# A nanobody against a phytocyanin domain-containing protein

The target was a phytocyanin domain-containing protein from Erythranthe guttata.

Target sequence: MALKKLVVVLLGVMLESNKVDATVWNVGDHGWTFDVQGWESGKNFMAGDTLVFNYKVGDHSVTIVNESNYKECIVPEDAIIYSSGHDEFVLNKGITYFTCGILGHCTAGMHIAPYAA

Starting nanobody, numbered sequentially rather than by an antibody scheme: QVQLVESGGGLVQTGDSLRLSCAASGRTSNIYAMGWFRQAPGKERELVAAINLITGNTYYADFAKGRFTISRDNAKNMLYLRMSSLKPEDTAVYYCAAQIVTRRGDGIKYRDYWGQGTQVTVSS

Modelled complex:
């Protein structure tokens, strides 16, 4: 009787401790800057994870775009542009396309396309 | 609302230097960034150099580092590209570009303006 109660308690604690918490990712080894290209490669993002874009205000911006605009480095007229220096985004399942909208930055490599399971 | 006119292109020889100029006119007070792009025949337009007019930060493509210098004269609304040690692969139409910040009730928007381009041809 005591051993069966202990096993149930341990399983209950294991199940609760095995809950997956959302991960917070700081984008880029040196923040949101020109060396960010490819940073997302090899990482295991999950839906519900948060990406944090840190940069000096005025240096960069963050915009979510569609795949075509990502590849062409286009920020459409109706895009929402984040420029606070600390922008947070919760990932949905699938690929999310992020770009810097400042002239020339996307073509210089400031864009990432993380896949979240 | 912004007009950009490039000048200074031409035919030069390998090893020569050139200075490209871009005169900006119109509603220039809201220009956030300016840059030079180039497009060779059969290739896509690529960034050469850019400058953020608010922070003063510059960016250079790898092929331009050490050979090209972007600069500005804010009083005259001029952007320059000094190109040195020119190579045949630098042959392209060079475009000046400016990015304007516009304010809307729901936030900020960027608008890009482009010049007509100036041809640079570097012979062997």
């Amino acid at each position: 009787m005591a051993l069966k109660k202990l096993v149930v308690v341990l399983l209950g604690v294991m199940l609760e401790s095995n809950k997956v918490d959302a991960t917070v990712w700081n984008v880029g080894d040196h923040g949101w800057t020109f060396d960010v290209q490819g940073w997302e490669s090899g990482k295991n993002f999950m839906a519900g994870d948060t990406l944090v874009f840190n940069y000096k205000v005025g240096d960069h911006s963050v915009t979510i775009v569609n795949e075509s605009n990502y590849k062409e480095c286009i920020v459409p007229e109706d895009a929402i542009i984040y420029s606070s220096g600390h922008d947070e985004f919760v990932l949905n399942k699938g690929i999310t396309y992020f770009t810097c909208g400042i002239l020339g930055h996307c073509t210089a490599g400031m864009h990432i396309a993380p896949y979240a399971a | 609302q912004v007009q950009l006119v490039e000048s200074g292109g031409g035919l030069v020889q390998t090893g020569d230097s050139l200075r490209l100029s871009c005169a900006a006119s119109g509603r220039t007070s809201n220009i956030y960034a300016m840059g030079w792009f180039r497009q060779a025949p059969g290739k896509e337009r690529e960034l050469v150099a850019a400058i953020n007019l608010i922070t003063g930060n510059t960016y250079y493509a790898d092929f331009a580092k050490g050979r090209f210098t972007i600069s500005r004269d804010n009083a005259k609304n001029m952007l320059y590209l000094r190109m040195s040690s020119l190579k045949p692969e630098d042959t392209a139409v060079y475009y000046c570009a400016a990015q304007i910040v516009t304010r809307r009730g729901d936030g900020i928007k960027y608008r890009d303006y482009w010049g007509q381009g100036t041809q640079v041809t570097v012979s062997s």

Every structure and binding outcome here was computed, and none was measured.

## CDR3 beside target residues 77 to 79

The first variant was K109R in the binder's CDR3, where lysine hydrogen-bonded to the backbone of target A79. It scored about level with the starting design, which remained the current lead. Arginine bonded instead to the backbone of target E77 and rested against D78, apparently an even trade.

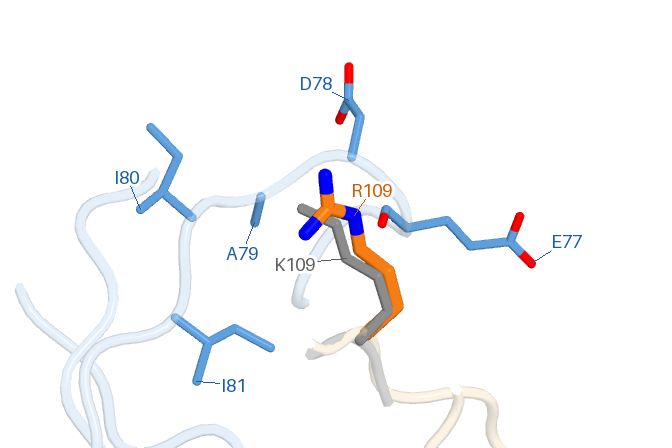
K109R beside target residues E77 to I81, with the old side chain gray, the new one orange and target residues blue. Throughout, dashed lines are the polar contacts of just the one model drawn; the text counts only contacts that most of the models share.

## CDR2 and CDR1 at target G58 and D59

N57S replaced a CDR2 asparagine that hydrogen-bonded to target D59. The variant was predicted to bind better and became the current lead. Serine kept the bond, and binder T55 gained its own to D59. The shorter side chain may have let both hydroxyls approach the carboxylate.

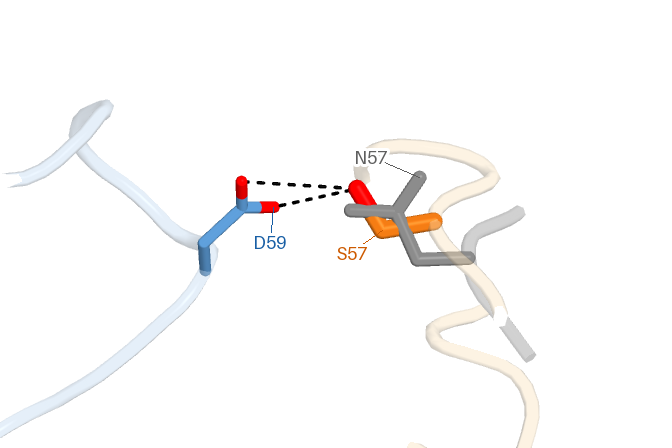
N57S beside target D59.

With S57 carried forward, T55I changed that nearby threonine, which touched target G58 and D59 and bonded to the latter. It scored below the current lead. Isoleucine still touched D59, but the hydrogen bonds from binder positions 55 and 57 disappeared. A hydrocarbon probably suited the charged aspartate poorly, and a new salt bridge between binder R111 and target E77 did not compensate.

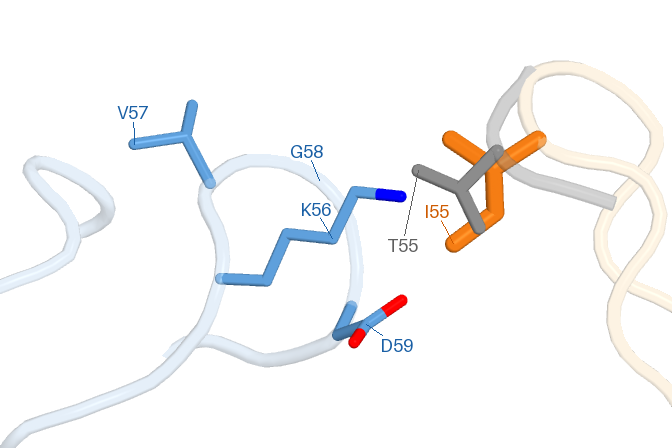
T55I beside target residues K56 to D59.

In CDR1, Y32W replaced a tyrosine that bonded to the backbone of target G58 and lay against I102. Predicted binding was far worse. Tryptophan retained only the I102 contact, while binder T55 lost touch with G58 and binder S57 lost its bond to D59. The larger ring may have crowded this target loop.

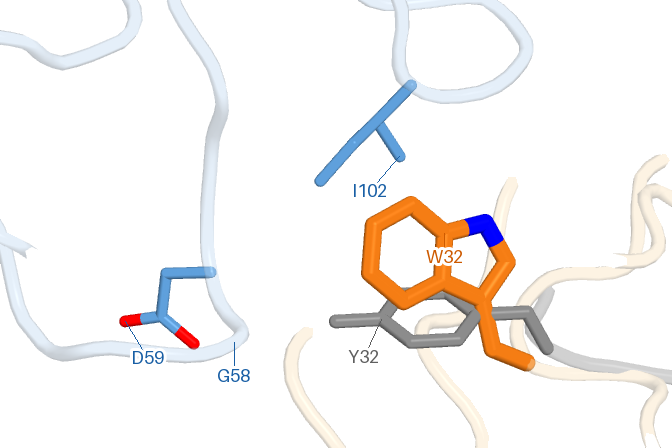
Y32W beside target G58, D59 and I102.

## CDR3 at target E77

K109R was then made in the current lead, where lysine bonded to the backbones of both target E77 and A79. The variant scored about the same and was not kept. Arginine held only the E77 bond, suggesting that the A79 bond added little.

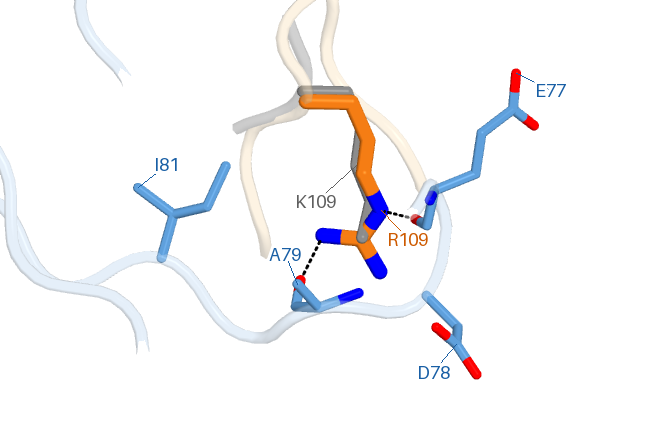
K109R beside target E77, D78, A79 and I81.

## CDR2 at target F34 and A108

Y59R replaced the CDR2 tyrosine that rested on target F34 and A108. It scored far below the current lead. Arginine reached both residues, but binder T55 and S57 no longer bonded to target D59. A flexible, charged chain was probably a poor substitute for a ring on this nonpolar patch.

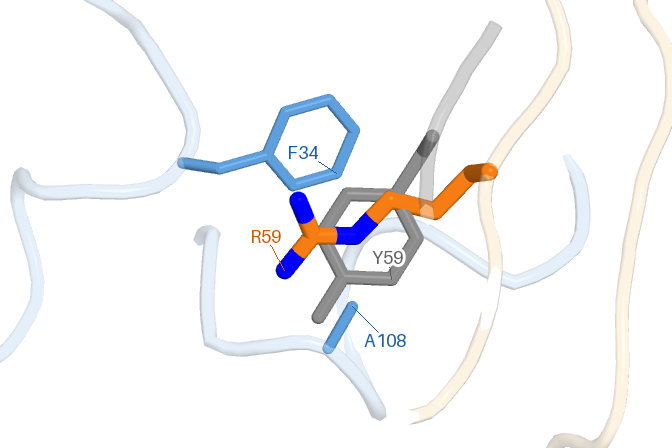
Y59R beside target F34 and A108.

Y59M exchanged the same tyrosine for methionine. This variant was also predicted to bind far worse. Methionine touched target F34, G104, H105 and A108, and binder Y110 gained contact with target S61, but the D59 bonds again vanished. Together, the two replacements suggested that tyrosine's flat, rigid shape mattered more than nonpolar contact alone.

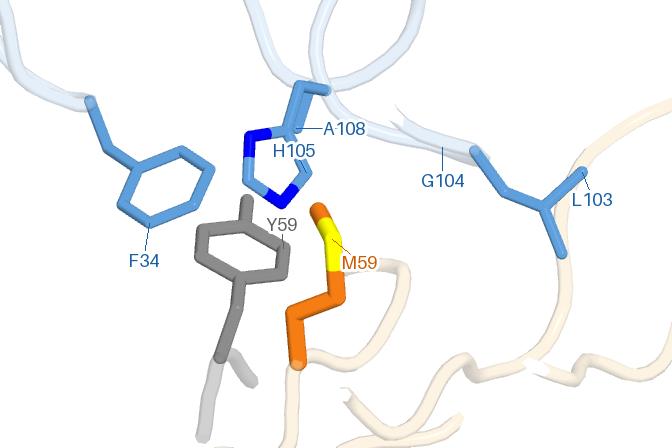
Y59M beside target F34, G104, H105 and A108.

## CDR3 and CDR1 around target I102 and L103

A97S added a hydroxyl to a CDR3 alanine that sat against target L103. Predicted binding was essentially unchanged, and alanine stayed. Serine made the same contact, probably because it was nearly as small.

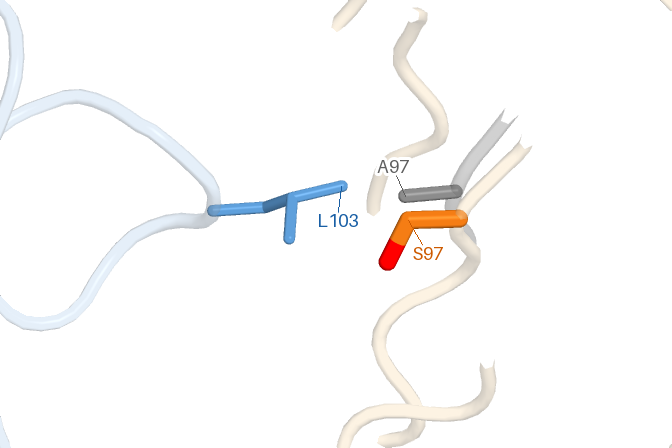
A97S beside target L103.

Q99Y replaced a CDR3 glutamine that bonded to the backbones of target G101 and L103 and pressed against I102 and L103. It scored far below the current lead. The complex could not be modelled with confidence, so the new contacts were unknown. Plausibly, a bulky ring could neither fit the space nor reproduce the amide's hydrogen bonds.

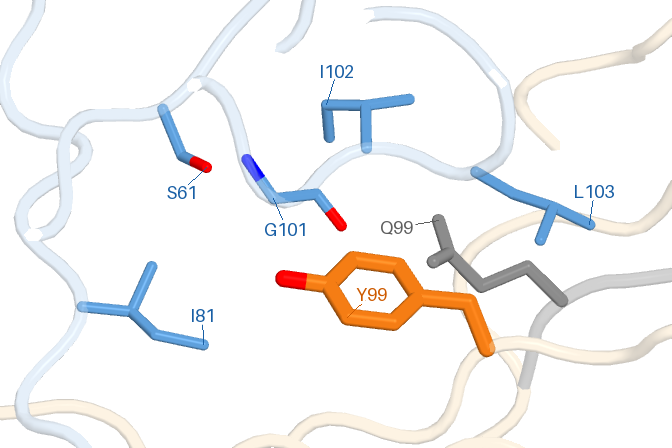
Q99Y with target S61, I81, G101, I102 and L103.

Next door in the binder, A98T changed an alanine that only grazed target L103. The variant scored on a par with the current lead and was not carried forward. Threonine's contact was equally slight, consistent with a side chain that contributed little to the interface.

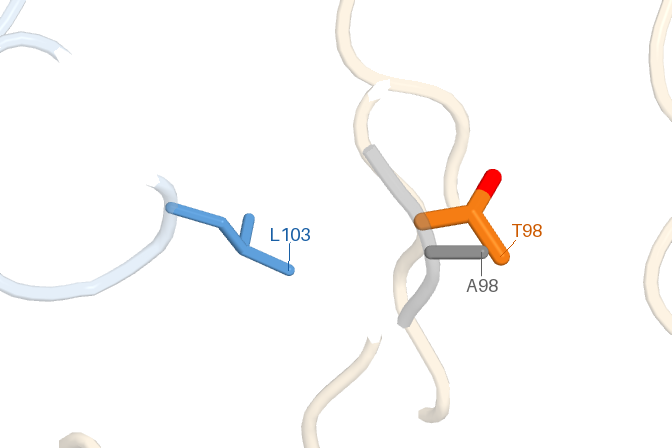
A98T beside target L103.

Y32A removed the CDR1 ring that touched target I102, along with its bond to the G58 backbone. The variant was predicted to bind about as well, and the current lead stood. Alanine made no consistent target contact, and binder T55 and S57 lost their bonds to target D59. The contacts did not explain this tolerance. It did suggest that bulk was tryptophan's problem here, and that lost D59 bonds alone could not account for the earlier declines.

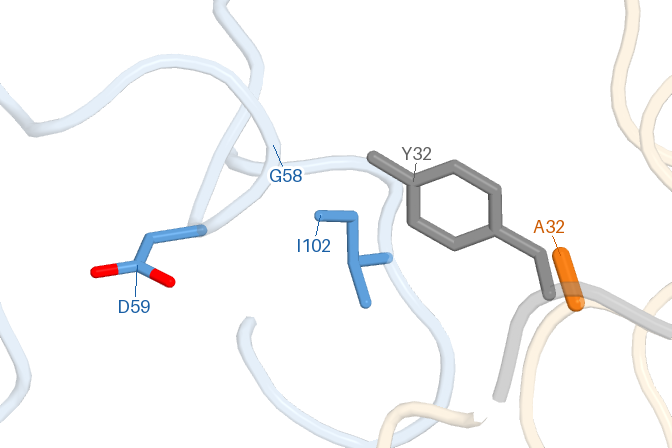
Y32A beside target G58, D59 and I102.

G35A added a methyl group to a CDR1 glycine that lay just within reach of target L103. It scored about level and was not retained. Alanine settled against L103, but binder A33 lost that contact and framework residue F37 lost touch with target G104, so gain and loss may have cancelled.

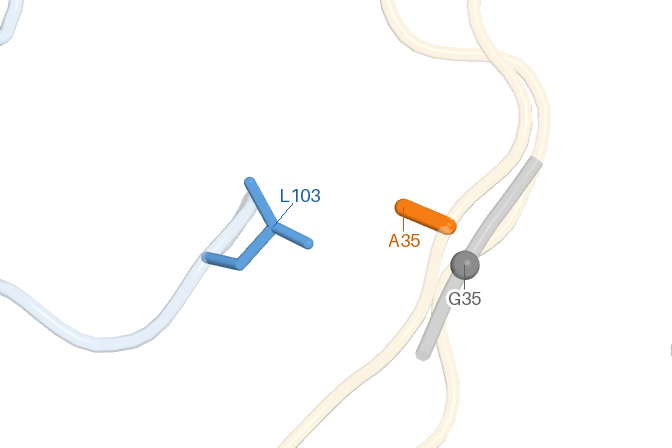
G35A beside target L103.

D112S replaced a CDR3 aspartate that made only faint contact with target L103. Predicted binding was worse. Serine's contact was just as faint, leaving the result unexplained, although the aspartate might have helped hold CDR3 in shape.

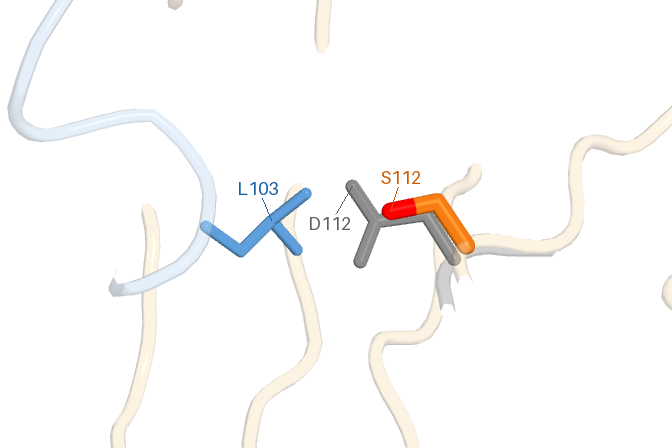
D112S beside target L103.

A97L put leucine in place of the CDR3 alanine that met target L103. The variant scored far below the current lead. Leucine still touched L103, as did binder A50 now, but binder F37 lost target G104, and binder T55 lost its G58 contact and D59 bond. Since serine had been tolerated, the extra volume probably displaced the target.

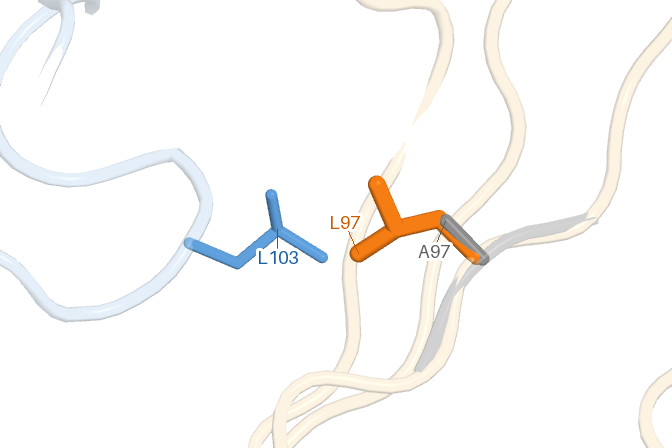
A97L beside target L103, with the old binder laid onto the new pose.

A33V enlarged a CDR1 alanine that also lay against target L103. It was predicted to bind better and became the current lead, with S57 retained. Valine touched the same residue, and no new contact accounted for the gain. Its branched, nonpolar side chain may simply have fitted the leucine more snugly.

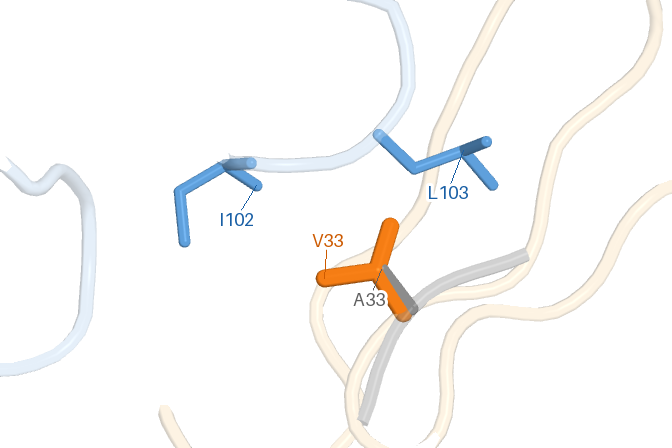
A33V beside target I102 and L103.

On that background, G35Y placed tyrosine at the CDR1 glycine that brushed target L103. It scored far below the current lead, and no reliable model of the complex emerged. Given the neutral result with alanine, the site probably had room for a methyl group but not a ring.

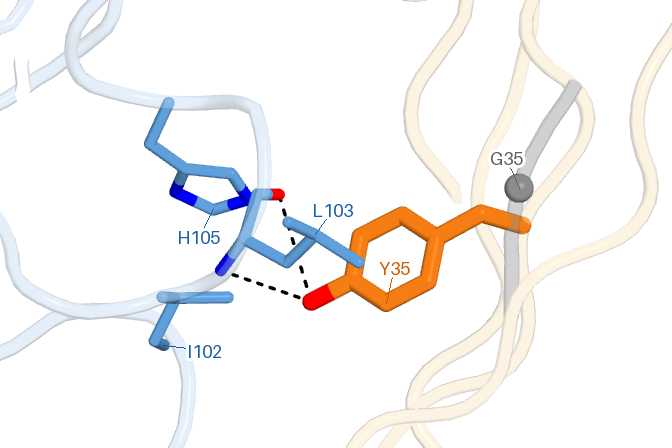
G35Y with target I102, L103 and H105.

## The whole interface

The best design overall was A33V+N57S, which was predicted to bind far better than the starting nanobody.

Final sequence: QVQLVESGGGLVQTGDSLRLSCAASGRTSNIYVMGWFRQAPGKERELVAAINLITGSTYYADFAKGRFTISRDNAKNMLYLRMSSLKPEDTAVYYCAAQIVTRRGDGIKYRDYWGQGTQVTVSS

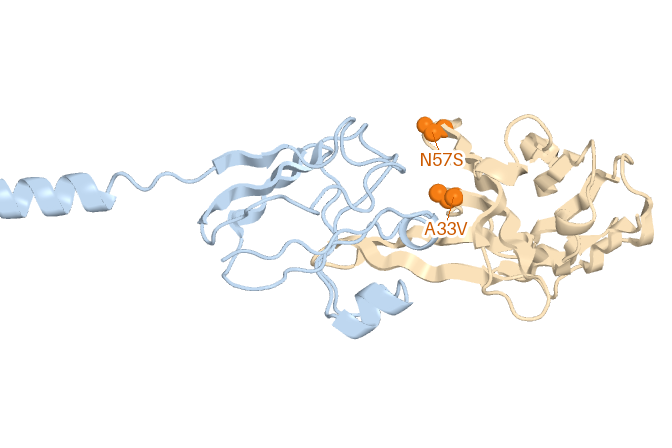
The final complex, with the target pale blue, the binder pale orange and the side chains of A33V+N57S as orange spheres.

The predictions favored a close-fitting pocket around target L103, formed by binder V33, F37, A97 and Q99, with F37 and L47 also meeting target G104. Valine was preferred to alanine at binder position 33, and glutamine at 99 supplied hydrogen bonds to the target backbone. Positions 35 and 97 needed to stay small.

Beside this pocket, the models favored small hydroxyl side chains at binder positions 55 and 57, facing target D59, and tyrosine at 59, over target F34 and A108. Binder N52 bonded to target G58, I108 and Y110 covered target I81, and R111 paired with target E77, but these positions were never varied. Modest replacements at binder 98 and 109 made little difference.

The predictions argued against large side chains at binder positions 35 and 97, tyrosine at 99, tryptophan at 32, isoleucine at 55, and giving up Y59 or D112. Overall, they favored small adjustments of fit over added bulk.